The starting design is a 73-residue minibinder with three helices, modelled against a Sel1 repeat family protein from a Gammaproteobacteria bacterium.

Target: MDVAGSAPIIEKQLTAQKTLNINDLSTKAKQGDYASTLELARRYAEGDGINQNGETALNLYQAVAKTRSDYAIIAQTRIGRLYLEGATPIKQNIIEAYLWFDLVITNHGKDAQVDNERVLRYHNFARLNMTDAERVELQNRQVQSP

Starting binder: MSEREKLRKKILEILEKNRDILEEFFSKNAGIEGPRLPGWYVLQKQPDLSNEDLEILVEVLREILEEIERRRQ

Backbone model:
């Protein structure tokens, strides 16, 4: 699940991690290696060589998404894609997908390491696929309050 | 045929040609209301979409289909 917004060097490192077995990825992820954490999360999200587990994938992605590393943008985008598609037991959730893509655009949209065009397409795609009820719910969440 | 009509026809062709694959992919992880296939709801409810929005649907649908094919390997 390679998503928009990757820098070429980071994408190369993520591609390299696809050759590692699950045990090596898990060890490196526990040691704080972000590329390994993202690849392990992808394997859980897709059920690639292990049983699909979207909840575990989200936890791993969020651990990276909260950092200040260049990998955080990739994690945030992948969380958006996960909600857009769903990954058992995580059900498809268009509002969550939109909000994660919105976070990437709002906080990182002018960052040279973000593929703005692709993330913008997913952001707009999520928006276009909302029902009227979802649009109202989104508006209420974005207003924040009284 | 206008550009908008050509784009809508293109999206419908993509969706019809790949209906089974797309429905299977999204229904697996659908929420309580069932799957919302990319593009079907939008085309049905939004007859006046701009050319830019329609191009977005085409591009994202192509990317989703490429991803599905990758996973099937």

Helix 3 of the binder lays I56, L57, V60 and I64 over a patch centered on target F125. Charged residues flank this patch: binder D53 pairs with target R127, E63 with target R121, and R70 and R71 with target E46. From helix 1, N29 hydrogen bonds to the target loop around G86, while binder R36 and helix 2 meet the stretch from target L128 to E134.

All structures and binding outcomes here are predictions, with no measured affinities behind them. Each mutant is compared with the parent sequence, meaning the best design up to that point.

## Mutant 1: I56V

I56V is predicted to strengthen binding and becomes the parent sequence. Valine is one carbon smaller but rests against the same target residues, R121, N124 and F125. Binder E33 also picks up a contact with target T131. A compact side chain appears sufficient here, though the local contacts don't explain the gain.

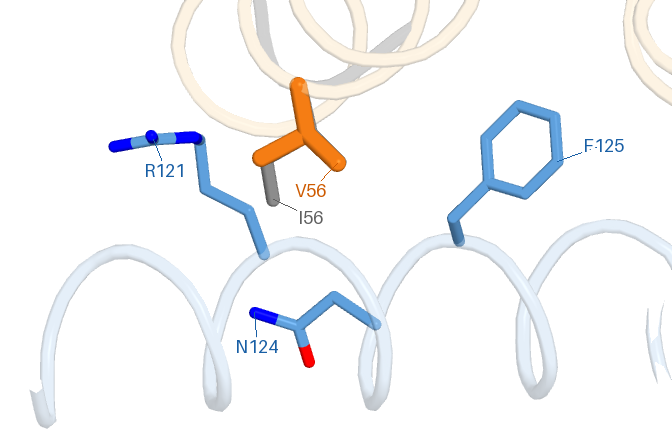
I56V beside target R121, N124 and F125, with the old side chain gray, the new one orange and target residues blue. Each close-up shows one of several predicted models, with close polar atoms joined by dashes; the text follows the consensus of the predictions, so the two can differ.

## Mutant 2: F26Y+P35G+D53E

Predicted affinity decreases with F26Y+P35G+D53E. The longer E53 keeps the salt bridge to target R127, Y26 only grazes the target, and position 35 has no lasting contact either way. Binder N29 gains a hydrogen bond to target Q52 but loses its contacts with target A87, T88 and Q92. That rearrangement may be the cost, but it can't be assigned to one substitution.

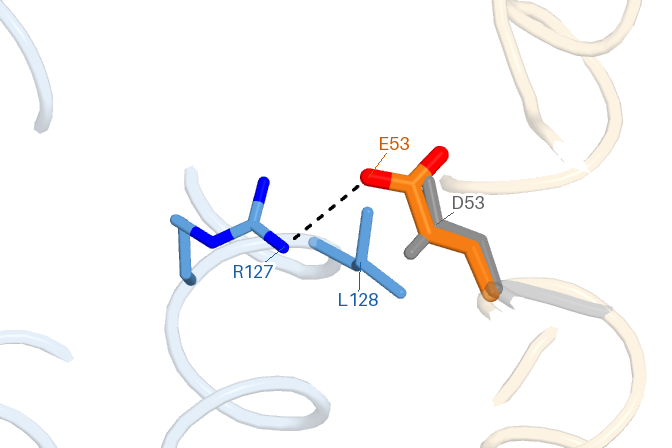
D53E with target R127 and L128.

## Mutant 3: F26Y+A30N+R62E

F26Y+A30N+R62E is superior by the score, and all three substitutions carry forward. Where A30 hardly reached the target, N30 hydrogen bonds to the backbone of target E85 and Q92, and its own backbone bonds to target K91. An amide suits exposed backbone because it can both donate and accept hydrogen bonds.

Y26 now leans on target E85, while E62 stays off the interface. Binder N29 shifts toward target Q52, and binder R36 adds a backbone bond to target Q92. N30 is a plausible source of the gain, but it isn't tested alone.

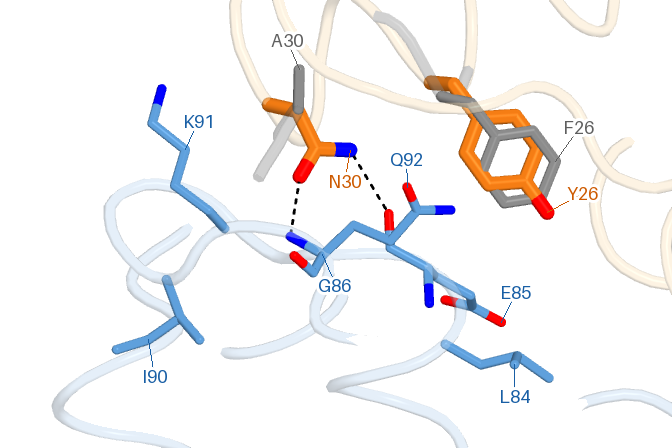
A30N and F26Y near target E85, K91 and Q92, with the old binder overlaid on the new pose.

## Mutant 4: E67D

E67D leaves predicted affinity essentially unchanged, so the parent sequence stays. The shorter acid forms a salt bridge with target R81, but it remains near target E46 and now approaches target E85 too. Attraction and repulsion may roughly cancel.

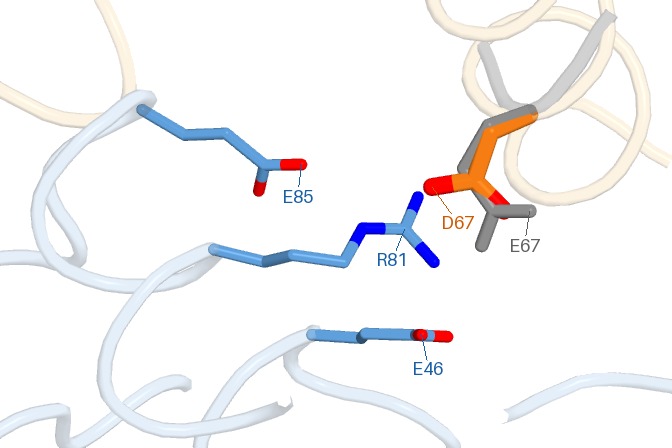
E67D among target E46, R81 and E85.

## Mutant 5: Y41L+E59D+R71H

Y41L+E59D+R71H is predicted to diminish binding sharply. L41 keeps target T131 but loses M130, and D59 falls short of the salt bridge that E59 made with target R121. H71 hydrogen bonds to target E46, yet histidine is mostly uncharged, and arginine's salt bridges to target E46 and E85 disappear. Any of these losses could contribute.

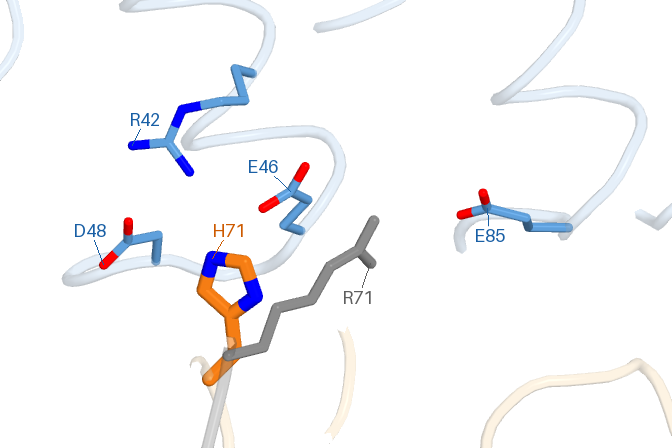
R71H with target R42, E46, D48 and E85.

## Mutant 6: Y41F+V60W+I64Y

Y41F+V60W+I64Y is far inferior by the score, and the complex can't be placed reliably. In the parent sequence, V60 fits against target R121, Y122 and F125, with I64 also on F125. Two large aromatics may overcrowd that patch, although Y41F also removes a hydroxyl near target M130 and T131.

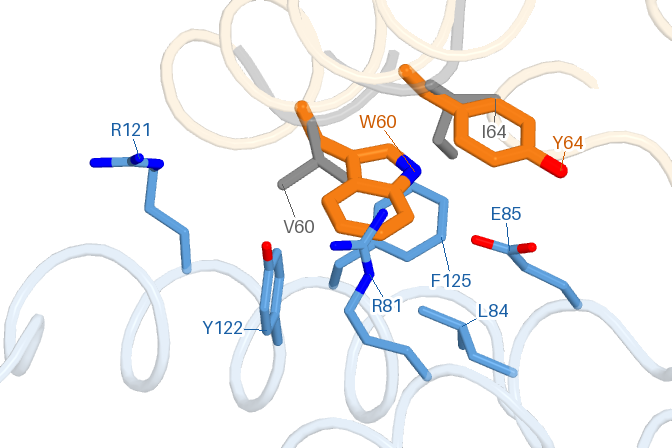
V60W and I64Y near target R121, Y122 and F125.

## Mutant 7: P35K+R36P+E63Q

Predicted affinity drops steeply for P35K+R36P+E63Q. K35 takes over the salt bridge to target E134, but P36 replaces none of arginine's contacts, which included hydrogen bonds to target Q92 and N129. Neutral Q63 keeps the hydrogen bond to target Y122 while losing salt bridges to target R118 and R121. One relocated charge apparently can't cover these losses.

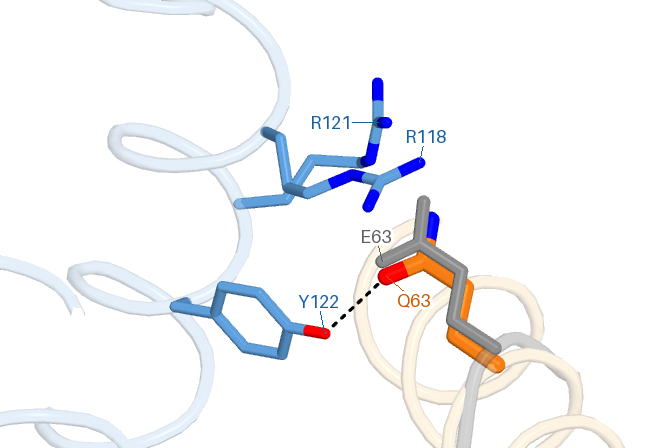
E63Q with target R118, R121 and Y122.

## Mutant 8: N30Y+G39T+D53Y

N30Y+G39T+D53Y is computed to be strongly unfavorable, with no dependable binding pose. The substitutions remove the amide that bonds to target backbone, add bulk where G39 bonds to target N129, and delete the acid paired with target R127. Crowding and lost polar contacts are both reasonable guesses.

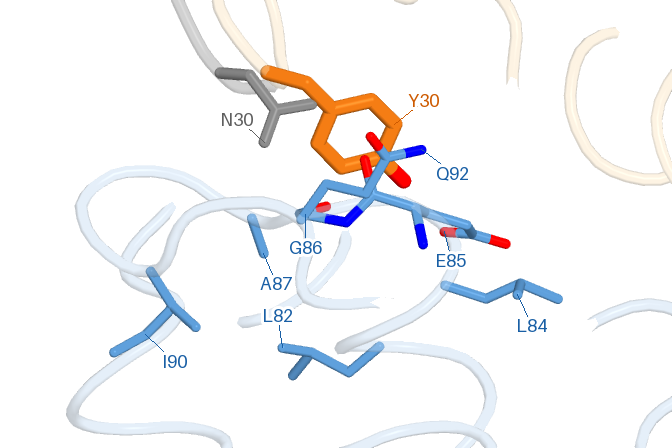
N30Y near target E85, G86 and Q92, with the mutant overlaid on the earlier design's pose.

## Mutant 9: N30E+R71K+Q73R

With N30E+R71K+Q73R, predicted affinity falls a long way. E30 only brushes target K91 and Q92, and a carboxylate can't donate hydrogen bonds to backbone carbonyls as asparagine can. K71 still touches target E46 but forms neither of arginine's salt bridges, so positive charge alone doesn't seem to be enough. Position 73 stays clear of the target.

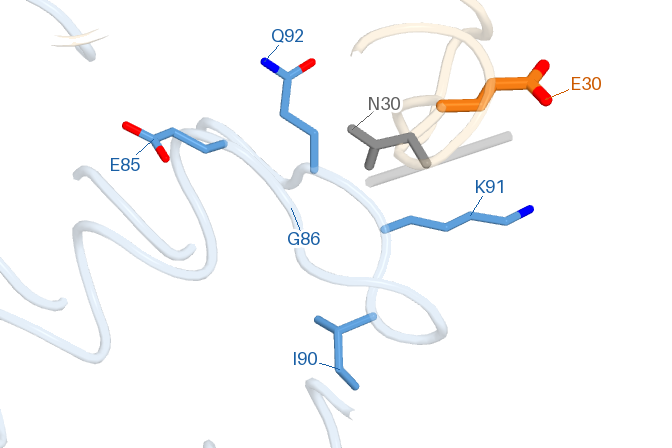
N30E beside target E85, K91 and Q92.

## Mutant 10: N29S

N29S is predicted to weaken binding. Serine preserves the hydrogen bond to target Q52 and the backbone pairing with target T88, but loses both the packing and the hydrogen bond at target G86. Binder Y41 gains a bond to target D132 without making up the difference. As a lone substitution, this is good evidence that asparagine's extra reach matters.

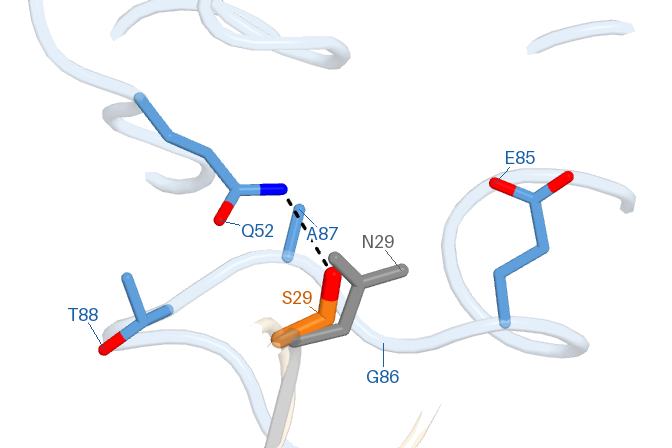
N29S with target Q52, G86 and T88.

## Mutant 11: L49W+R70N+R71H

L49W+R70N+R71H is computed to be highly unfavorable. W49 settles onto target L128, which leucine scarcely touched. However, N70 leaves the interface and H71 merely rests on target E46, so the end of helix 3 loses its salt bridges to target E46 and E85. That likely outweighs any benefit from the added packing.

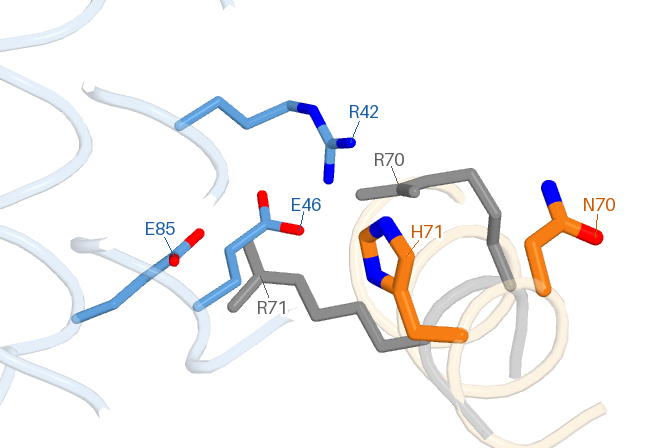
R70N and R71H near target R42, E46 and E85.

## Mutant 12: N30M+E59A+I64S

The N30M+E59A+I64S mutant is inferior by the score. Methionine can't reproduce the side-chain hydrogen bonds of N30, A59 gives up the salt bridge to target R121, and small, polar S64 no longer reaches target F125. Binder Y26 gains contacts with target L84 and Q92, which may cushion these losses.

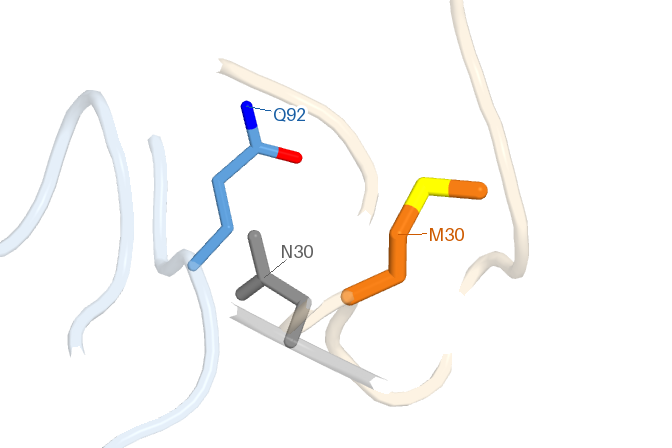
N30M beside target Q92, with the old binder overlaid on the new pose.

## Mutant 13: N30Q+L57E+R70H

N30Q+L57E+R70H is predicted to weaken binding greatly. Q30 has the same amide as asparagine on a longer stem, yet it lies against target K91 and loses the hydrogen bonds, suggesting that length matters. E57 bonds to target N129 but leaves target L128 and puts a charge against target F125, probably a poor fit. H70 loses the salt bridge to target E46.

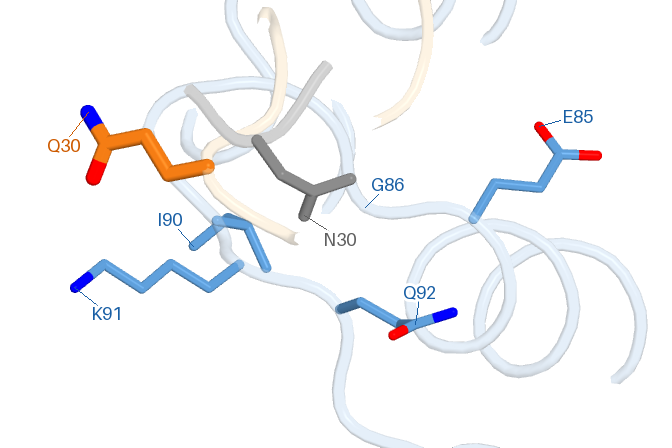
N30Q with target E85, K91 and Q92.

## Mutant 14: K28R+L57A+R70K

K28R+L57A+R70K is about level with the parent sequence by the score and is not kept. R28 remains peripheral, A57 holds target F125 but not L128, and K70 loses both the bridge to target E46 and the repulsion from target R42. Binder E67 gains salt bridges to target R81 and R118, perhaps compensating. Neither L57 nor R70 looks indispensable, which points toward position 71 as the larger problem in mutant 11.

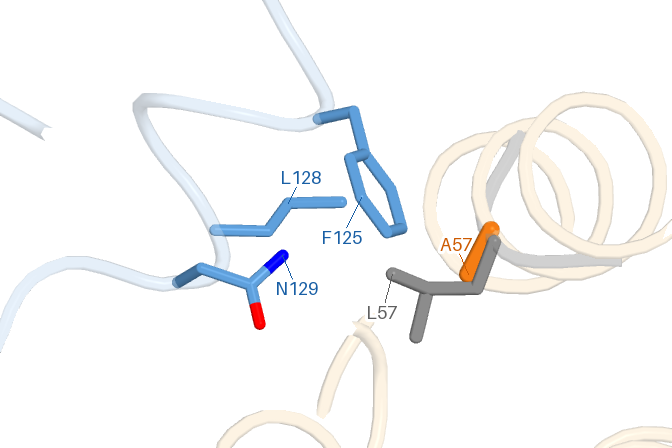
L57A with target F125, L128 and N129.

## Mutant 15: E63K

On its own, E63K is predicted to diminish binding severely, and no credible pose remains. E63 pairs with target R118 and R121 and hydrogen bonds to target Y122. Lysine would put a positive charge beside both arginines, likely turning attraction into repulsion.

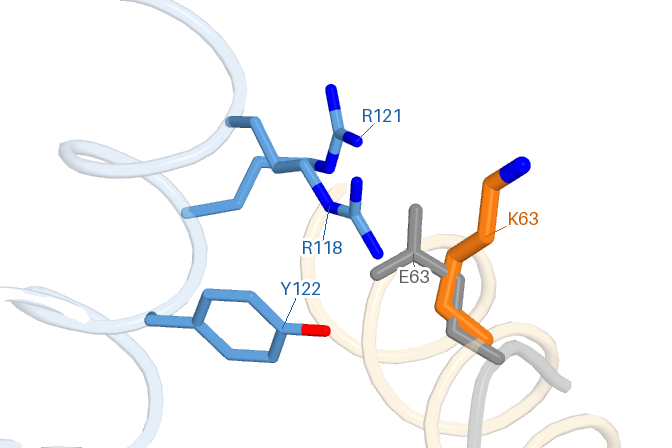
E63K near target R118, R121 and Y122, with the mutant overlaid on the earlier design's pose.

## Mutant 16: P35L+V56Y+R71H

Predicted affinity decreases greatly with P35L+V56Y+R71H. L35 makes no lasting contact. Y56 touches target R121 and N124 but not F125, and binder I64 loses F125 as well, hinting that the larger ring displaces helix 3. H71 again lacks arginine's salt bridges, so tyrosine can't take all the blame.

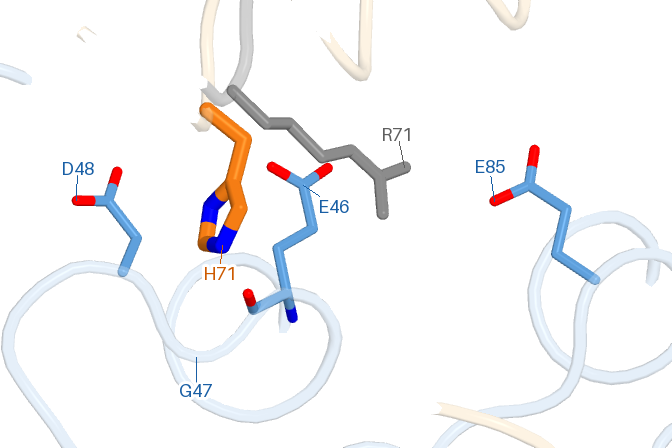
R71H with target E46, D48 and E85.

## Mutant 17: N30E+R70E+R71K

By the score, N30E+R70E+R71K is much inferior. E30 and E70 both lose contact with the target, and K71 touches target E46 without a salt bridge. Binder N29 also loses its bonds to target Q52 and T88. Binder E67 pairs with target R81, but as in several other mutants, that bridge brings no net gain.

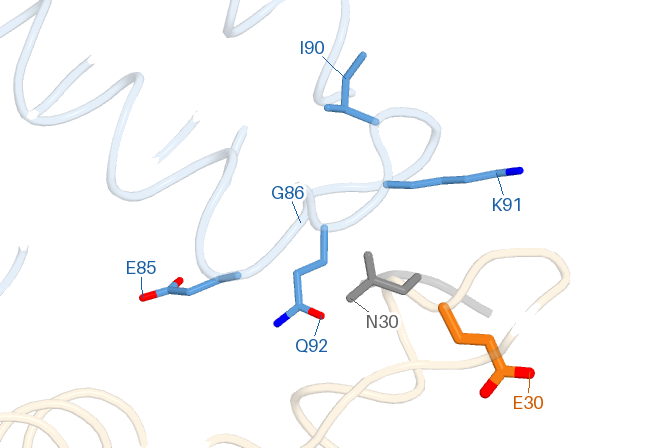
N30E near target E85, K91 and Q92.

## Mutant 18: L61F

L61F is computed to be very unfavorable, leaving the binding pose uncertain. Leucine sits against target F125, and although another aromatic ring might seem a natural partner, it is wider and more rigid. It probably disturbs either this patch or the binder's own helix packing.

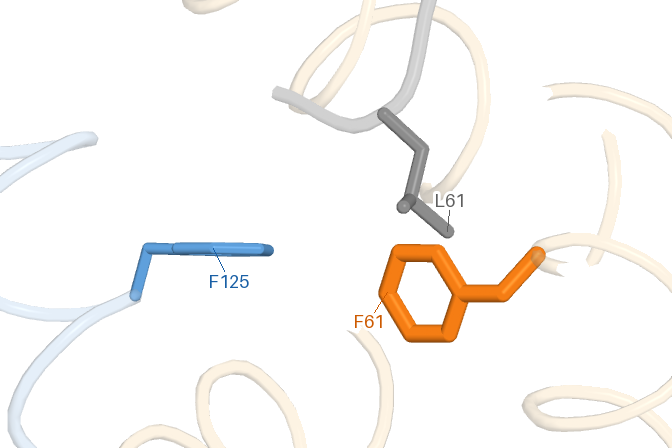
L61F beside target F125, with the mutant overlaid on the earlier design's pose.

## Mutant 19: P35G+L37V+Q46R

P35G+L37V+Q46R is predicted to boost binding and becomes the parent sequence. G35 and V37 have little or no target contact. Binder R46 keeps glutamine's hydrogen bond to the backbone of target L128, despite approaching the like charge of target R135. Elsewhere, binder Y41 gains a bond to the backbone of target D132, and binder L49 packs against target L128. The substitutions may help indirectly by adjusting the loop and helix 2, but their effects can't be separated.

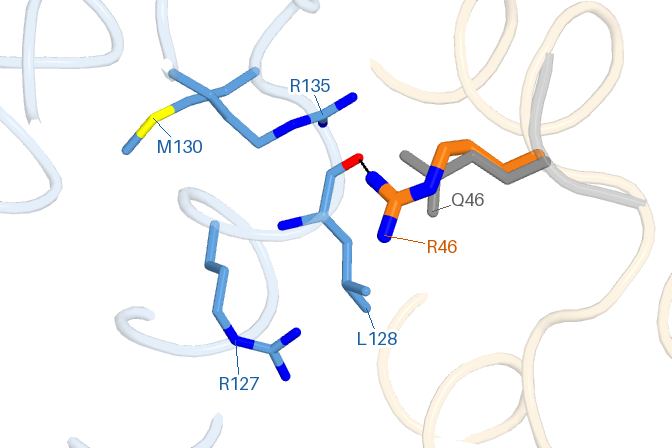
Q46R with target R127, L128, M130 and R135.

## The resulting design

Mutant 19 is the best overall, carrying F26Y+A30N+P35G+L37V+Q46R+I56V+R62E. It is far superior to the starting design by the score, and its interface is modelled with confidence.

Final binder: MSEREKLRKKILEILEKNRDILEEFYSKNNGIEGGRVPGWYVLQKRPDLSNEDLEVLVEVLEEILEEIERRRQ

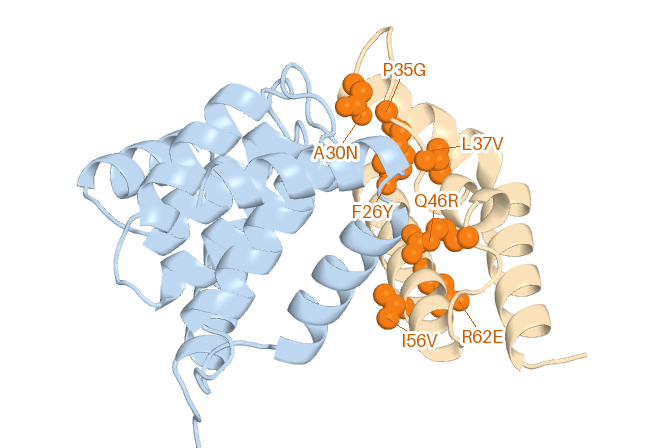
The final complex, with the target pale blue, the binder pale orange and side chains that differ from the start as orange spheres.

## What this target wants

Around target F125, the predictions favor modest aliphatic side chains at binder positions 56, 60, 61 and 64, with some room to shrink position 57. Every mutant placing an aromatic at one of those four fares much worse, although only L61F is tested alone.

At the target loop from E85 to Q92, they favor asparagine at binder positions 29 and 30, where short amides can bond to backbone. N29 has direct support, while every replacement of N30 loses in combination with other substitutions.

For charges, the predictions favor glutamate at binder position 63, facing target R121, and arginine at 71, facing target E46 and E85. Avoid lysine at 63, and be wary of histidine or lysine at 71. Binder R36, Y41, D53 and E59 also look worth keeping for their contacts with target E134, D132, R127 and R121, respectively, on less direct evidence. Positions 67 and 70 appear more tolerant of substitutions that preserve charge.